# A helical minibinder on the surface of a BrnT family toxin

The surface covered by this minibinder combines exposed loops, short stretches of strand and the sides of helices, mixing polar groups with hydrophobic patches. It belongs to a bacterial BrnT family toxin.

Target sequence: MARHENIIWDPIKAQSNVQKHGVTFEDARQMLLDPHGDELHLEIPDLTHSETEERWITIGPHPYQYARLLYVVWTEVIDNTTRIISARRATAQEIKAYVESFG

Starting binder: MKKKEKSEEIDEIILELKYIIIVLAAELIEAEDKDTEPSEEFYRNLQDKIDELNDKINVLEKKLKKLEQ

Here is the predicted structure of the unmutated complex.
């Protein structure tokens, strides 16, 4: 798959993200690379930053704790290069919306 | 069954199990939000099922890796 060919992040932001949300950017990376992403990801544009930087939200299962849905904010820096901005667990409302979008 | 066809069957099972786990997790969350508290047995059975399926996926992913090498 060409998308997310290269995934990068700021190590200082990755560290603060673990302290704030308990989610590592490595787990977010593995979720983004899920071979079932086409079937299991809900992808939403993050319109709050459309003027300066196009951001995307991907909701999908944690790479090995599949009952846990992650909410990952990312941007494309260069063709197929993804920068992870933040990662957290999806809220109850986001999980409900996720399930409803598939069925 | 050819190696490619078996690999595709395992991959489809993994996808289906991932979706089932997500639906079960959503049911757990919905039960916690309701005024009626489900029994301890309900939570235990649902969590046990989730754990069982999660373990099954990890086993199947290892098998898939071997087939695709």
């Amino acid at each position: 798959m060409a998308r997310h060919e290269n995934i990068i992040w700021d190590p200082i932001k990755a560290q603060s993200n673990v302290q704030k949300h308990g989610v590592t950017f490595e787990d977010a990376r593995q979720m983004l690379l899920d071979p079932h992403g086409d079937e299991l990801h809900l992808e939403i544009p993050d319109l709050t930053h459309s003027e300066t930087e196009e951001r995307w939200i991907t909701i999908g299962p944690h790479p090995y704790q599949y009952a846990r849905l992650l909410y990952v904010v990312w941007t494309e820096v260069i063709d197929n290069t993804t920068r992870i901005i933040s990662a957290r667990r999806a809220t109850a409302q986001e999980i409900k919306a996720y399930v409803e979008s598939f069925g | 069954m050819k190696k490619k066809e078996k690999s595709e069957e395992i991959d489809e099972i993994i996808l289906e199990l991932k979706y089932i786990i997500i639906v079960l997790a959503a049911e757990l969350i919905e039960a916690e939000d309701k005024d009626t508290e489900p029994s301890e047995e309900f939570y235990r059975n649902l969590q046990d099922k989730i754990d069982e399926l999660n373990d099954k996926i990890n086993v199947l992913e290892k098998k898939l890796k071997k087939l695709e090498q």

Every structure and binding outcome here is a computational prediction, and none comes from an experiment. Each design is compared with the parent, the best design so far.

The binder has two helices. The first runs from the target's Asp34, His36 and Leu40, past its Tyr66 loop, to the helix bearing Ala92, Ile95 and Tyr98. The second lies against that same loop.

## The target's last helix and Tyr66 loop

What happens on mutating Val23 to Tyr, where the binder's first helix has no steady target contact? Predicted binding is stronger, and this design becomes the parent. The longer side chain reaches the target's Val99, which may explain the gain. Other contacts shift too: binder Asn58 now hydrogen bonds to the target's Tyr66 and Tyr64 backbone, while binder Glu61 loses its bond to Tyr66.

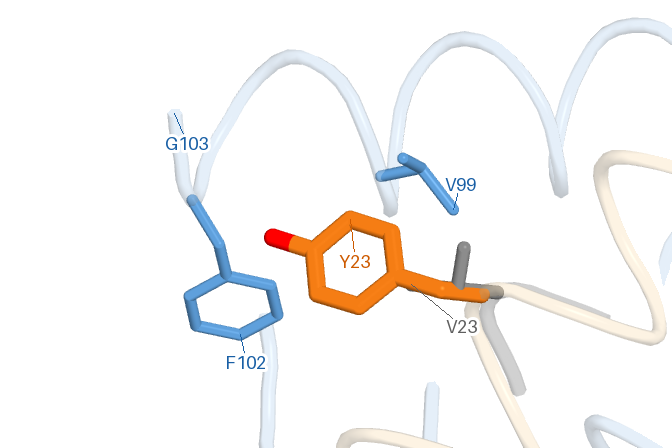
Val23 to Tyr near target Val99 and Phe102, with the old side chain gray, the new one orange and target residues blue. Throughout, dashed lines are the polar contacts of just the one model drawn; the description keeps to bonds found in a majority of the models.

How does Asn58 to His affect those new bonds from the second helix? Predicted binding is about level, so the parent stays. Histidine keeps the backbone bond and packs against both target tyrosines, perhaps offsetting its lost hydrogen bond to Tyr66.

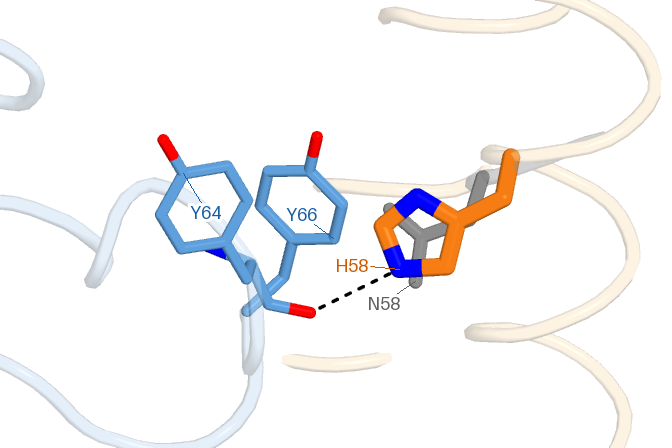
Asn58 to His beside target Tyr64 and Tyr66.

## Along the first helix

What about Leu15 to Phe together with Glu30 to Ser? The leucine rests on the target's His36, Glu39 and Leu40, while the glutamate has no steady partner. The pair is inferior by the score. Phenylalanine keeps the same neighbors and serine finds none, but binder Asn58 loses its bond to target Tyr66. The ring may fit less well, though either mutation could be responsible.

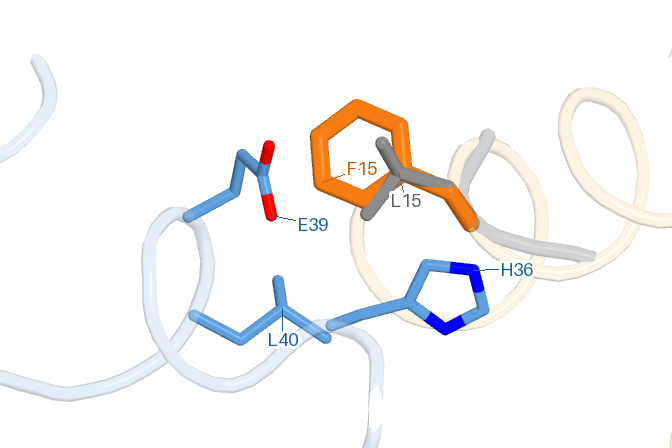
Leu15 to Phe among target His36, Glu39 and Leu40.

Does Glu30 to Ile, alone at that unengaged position, make a difference? It is predicted to weaken binding. Isoleucine does reach the target's Lys96, so the contacts offer no clear explanation.

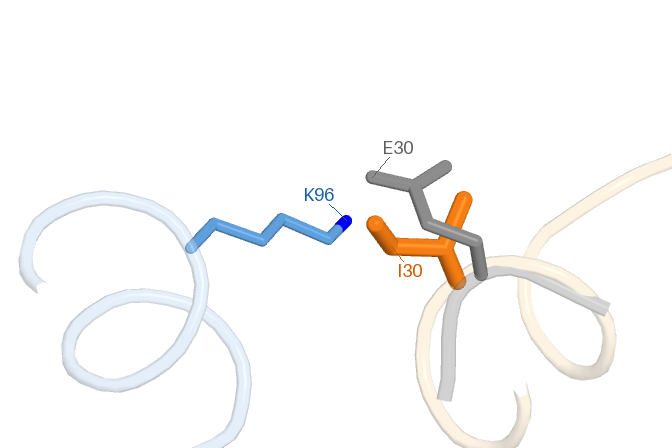
Glu30 to Ile near target Lys96.

Where do Tyr19 to Lys and Glu68 to Arg lead? The tyrosine leans on target Leu40, and the glutamate, on the second helix, has no lasting contact. This design is superior by the score and becomes the parent. Lys19 only grazes Leu40, and Arg68 finds no partner. Added positive charge might suit nearby acidic target residues such as Glu39, but neither mutation is tested alone.

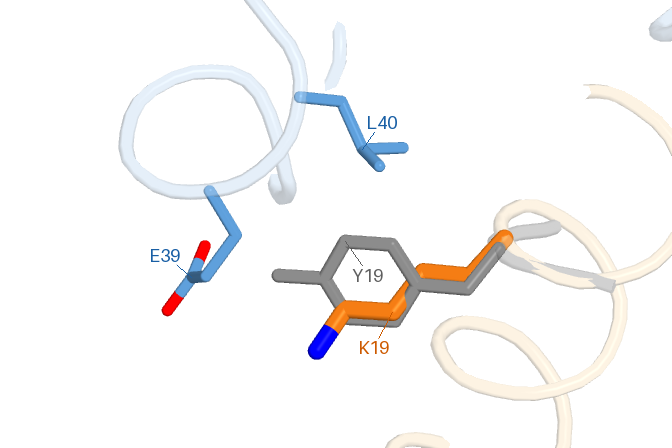
Tyr19 to Lys beside target Glu39 and Leu40.

What follows from Ile22 to Arg, at a residue nestled against the target's Pro61, Leu69 and Tyr98? Predicted binding is weaker. Arginine hydrogen bonds to the backbone of target Glu39 and lies against Tyr98 and Phe102, but leaves Pro61 and Leu69. Binder Ala25 also loses target Ala67. The new bond probably cannot repay the lost hydrophobic fit.

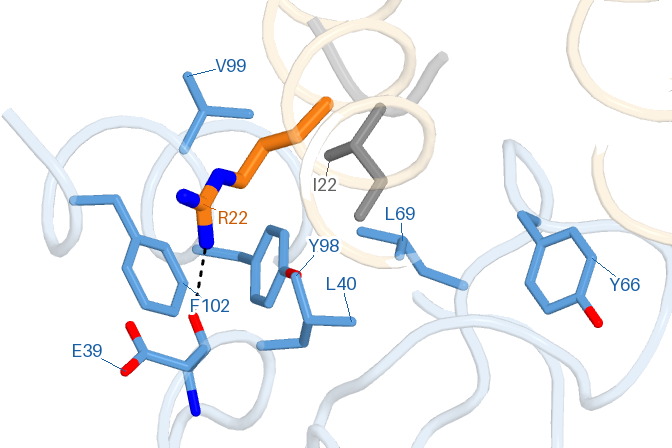
Ile22 to Arg with target Glu39, Leu69, Tyr98 and Phe102.

How do Ile29 to Val and Lys66 to Arg fare? The isoleucine touches target Ala92 and Ile95, while the binder's Lys66 has no steady contact. Predicted binding hardly moves, and the parent is retained. Valine keeps Ala92 but lets go of Ile95, and arginine stays unengaged.

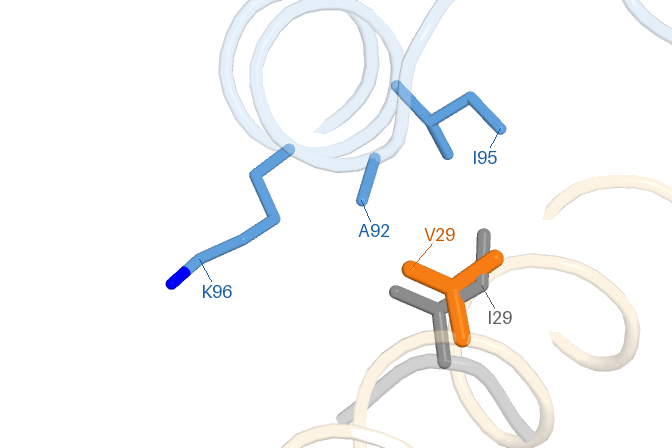
Ile29 to Val near target Ala92, Ile95 and Lys96.

## Contacts across both helices

What comes of Asp33 to Phe with Ile57 to Met? The aspartate has no regular target partner, whereas the isoleucine sits against target Tyr66. The design is far inferior by the score. Methionine still touches Tyr66 and phenylalanine gains no contact, leaving the size of the drop unexplained. A more flexible side chain at 57 or an exposed ring at 33 could contribute.

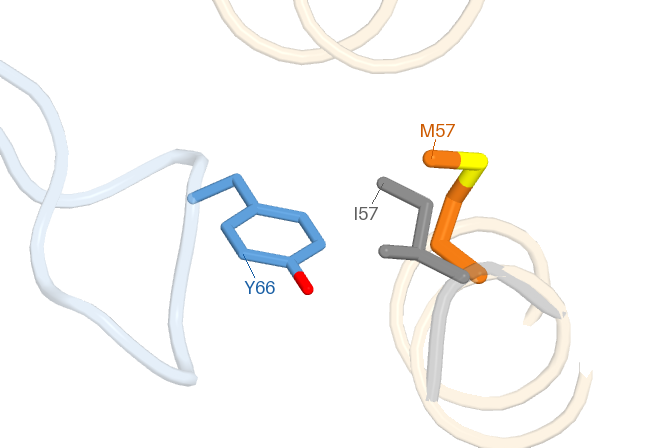
Ile57 to Met against target Tyr66.

And Glu30 to Tyr, back at that free position on the first helix? Predicted binding is essentially unchanged, so the mutation is not kept. Tyrosine meets target Lys96, as isoleucine does, suggesting that reaching this lysine is not enough to help.

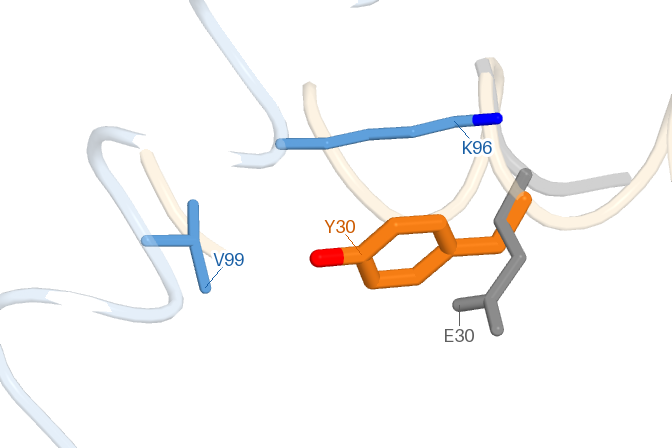
Glu30 to Tyr near target Lys96 and Val99.

What if Leu15 to Asn accompanies Glu61 to Ile? The leucine covers target His36, Glu39 and Leu40, and the glutamate just brushes target Tyr66. Predicted binding is much weaker, and the binder cannot be placed reliably. Putting a polar amide on that packing site is a plausible cause, although the second mutation may share the blame.

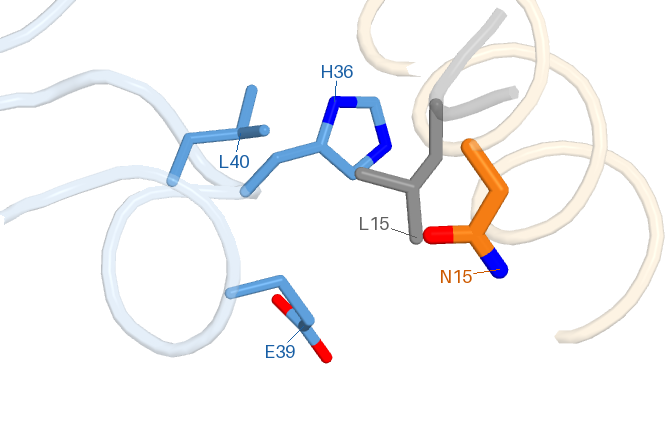
Leu15 to Asn, laid onto the parent's pose, with target His36, Glu39 and Leu40.

What does Ile29 to Val do by itself to the contact with target Ala92 and Ile95? The score puts it on a par with the parent, which stays. Again only Ala92 remains in contact, so touching Ile95 appears dispensable.

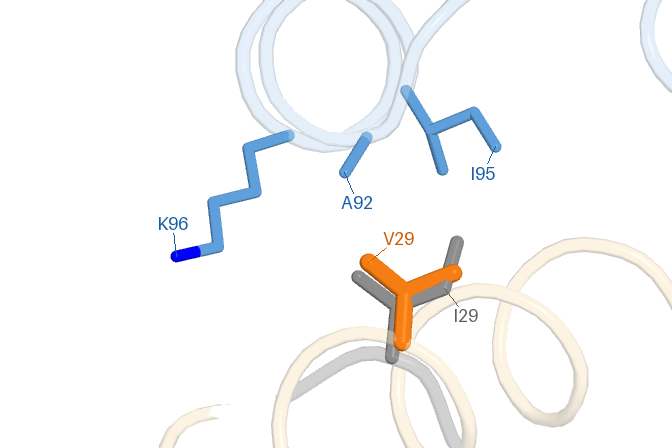
Ile29 to Val alone, beside target Ala92 and Ile95.

How about Asp11 to Ser, where the aspartate both packs against and hydrogen bonds to target His36? Predicted binding is similar, and the parent stands. Serine preserves the backbone and side-chain bonds, though the packing goes, as does binder Lys18's bond to His36. A small polar group seems sufficient here.

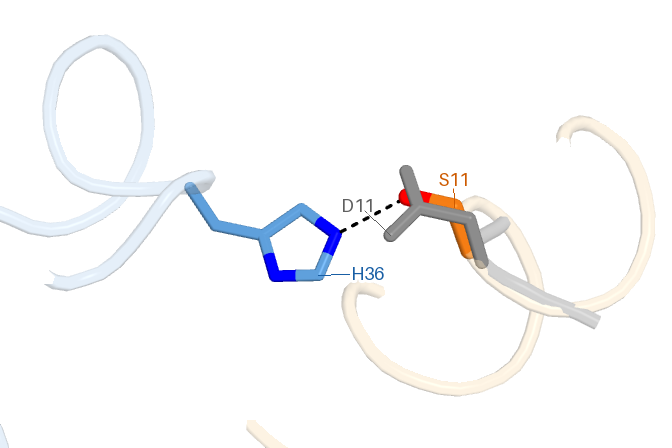
Asp11 to Ser beside target His36.

Does Glu52 to Tyr matter, at a second-helix position without a steady partner? The score shows no real difference, and the mutation is dropped. Tyrosine also stays clear of the target, probably explaining the indifference.

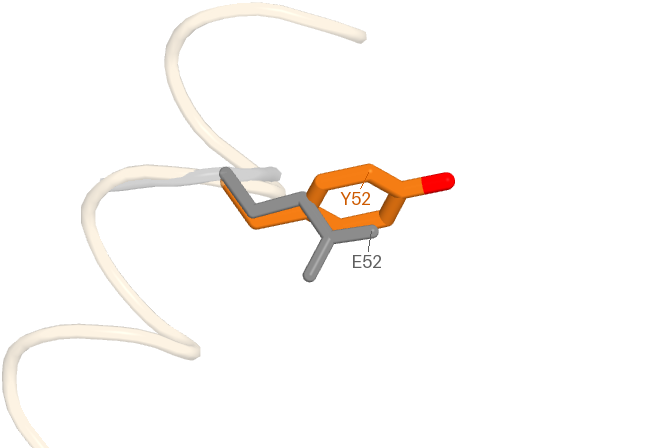
Glu52 to Tyr, with no target residue close enough to draw.

## The hydrophobic patch and neighboring loops

What is the effect of Ile22 to Leu plus Tyr23 to Val? The isoleucine meets target Pro61, Leu69 and Tyr98, while the tyrosine by now only skims Val99. Together they are predicted to weaken binding. Leucine misses Pro61, and valine falls short of Val99. The reversal at 23 undoes an earlier gain, so leucine's share is uncertain.

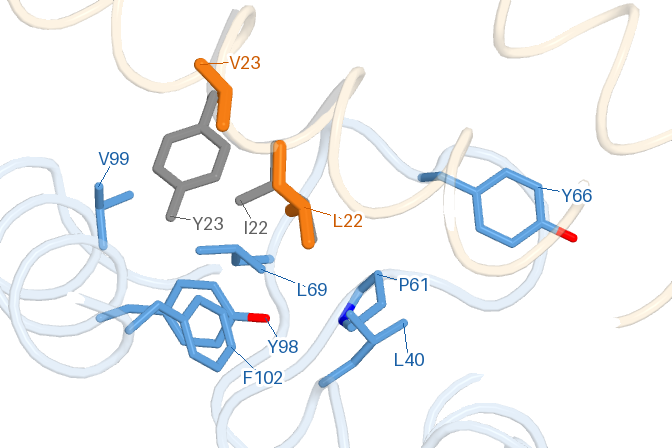
Ile22 to Leu and Tyr23 to Val with target Pro61, Leu69, Tyr98 and Val99.

What does Asn58 to Asp mean for a residue that hydrogen bonds to target Tyr66? The design is inferior by the score. Aspartate holds no steady contact, and binder Asn54 loses its bonds to the backbone of target Tyr64 and Tyr66. Asparagine and histidine can both donate hydrogen bonds, whereas charged aspartate only accepts, which may unsettle this network.

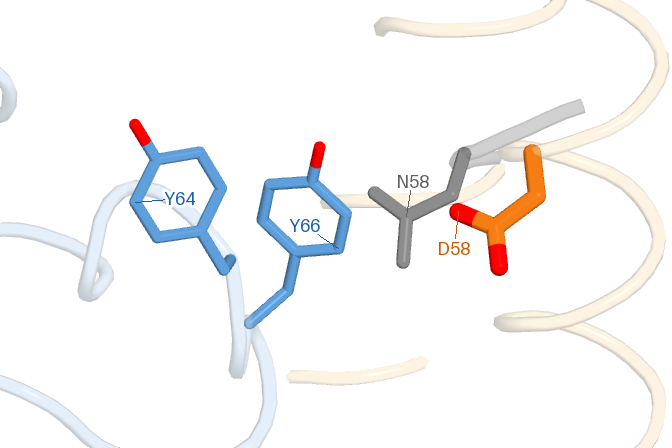
Asn58 to Asp near target Tyr64 and Tyr66.

How does Lys18 to Val play out alongside Ile57 to Ser? The lysine forms a salt bridge with target Asp34, hydrogen bonds to His36 and lies against Leu40 and Tyr66, which the isoleucine also touches. The pair is predicted to weaken binding greatly, and no dependable pose emerges. Valine lacks lysine's charge and reach, and serine offers little packing surface, so either could be costly.

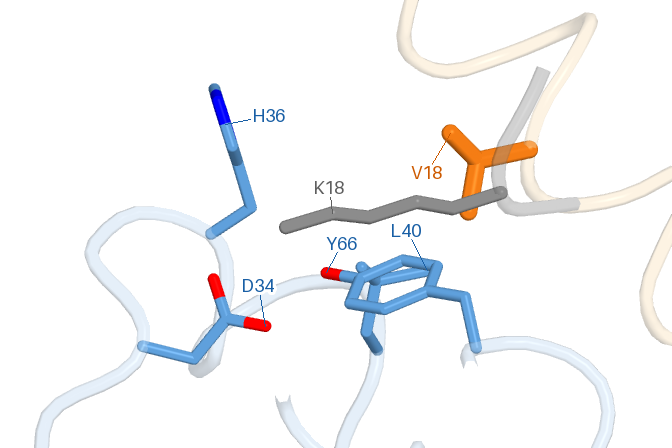
Lys18 to Val with target Asp34, His36, Leu40 and Tyr66.

What about Tyr23 to Gln, given the tyrosine's light touch on target Val99? Predicted binding holds steady, and the parent remains. Glutamine grazes Val99 too, suggesting that reach matters more than an aromatic ring.

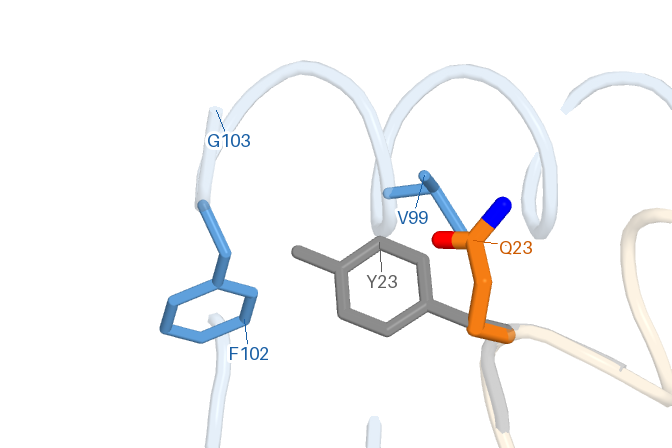
Tyr23 to Gln near target Val99 and Phe102.

What happens with Ile22 to Leu and Ile29 to Trp? The former isoleucine contacts target Pro61, Leu69 and Tyr98, and the latter Ala92 and Ile95. Predicted binding is far weaker. Leucine retains only Tyr98, and tryptophan only Ile95. The bulky ring may push the helix out of place, but its effect cannot be separated from leucine's.

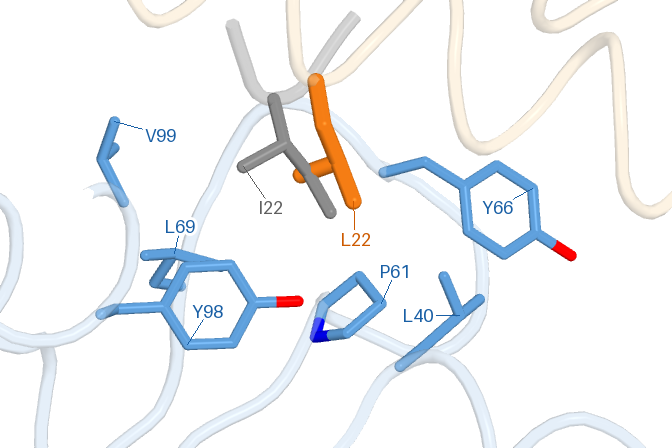
Ile22 to Leu with target Pro61, Leu69 and Tyr98.

## What this surface wants

The best design carries Val23 to Tyr, Tyr19 to Lys and Glu68 to Arg. Its modelled interface is confident, and its predicted binding is stronger than the starting binder's.

Final binder: MKKKEKSEEIDEIILELKKIIIYLAAELIEAEDKDTEPSEEFYRNLQDKIDELNDKINVLEKKLKKLRQ

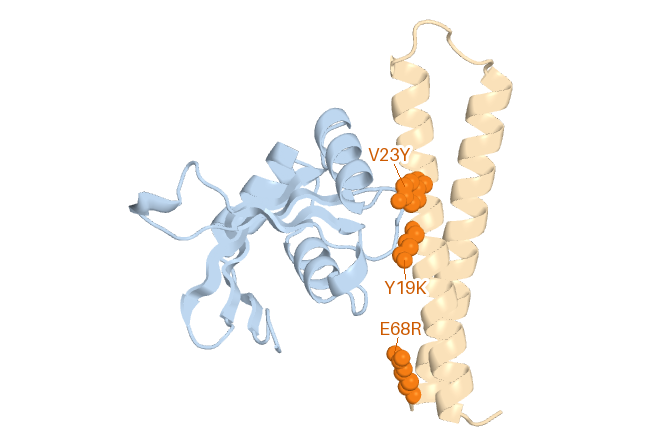
The final complex, with the target pale blue, the binder pale orange and side chains that differ from the start as orange spheres.

The predictions favor aliphatic packing along the binder's first helix: Leu15 against target His36 and Leu40, Ile22 against Pro61, Leu69 and Tyr98, and isoleucine or valine at 29 against Ala92. Binder Lys18 supplies the charge for target Asp34, and aspartate or serine at 11 bonds to His36. Position 23 favors a longer residue, tyrosine or glutamine. On the second helix, Asn54, Ile57 and a hydrogen bond donor at 58 hold the target's Tyr66 loop. Lys19 and Arg68 are favored as a pair.

The predictions argue against arginine at binder position 22, isoleucine at 30 and aspartate at 58. Replacing Leu15, Lys18 or Ile57, or putting leucine at 22 or tryptophan at 29, also looks risky, although that evidence comes only from paired mutations.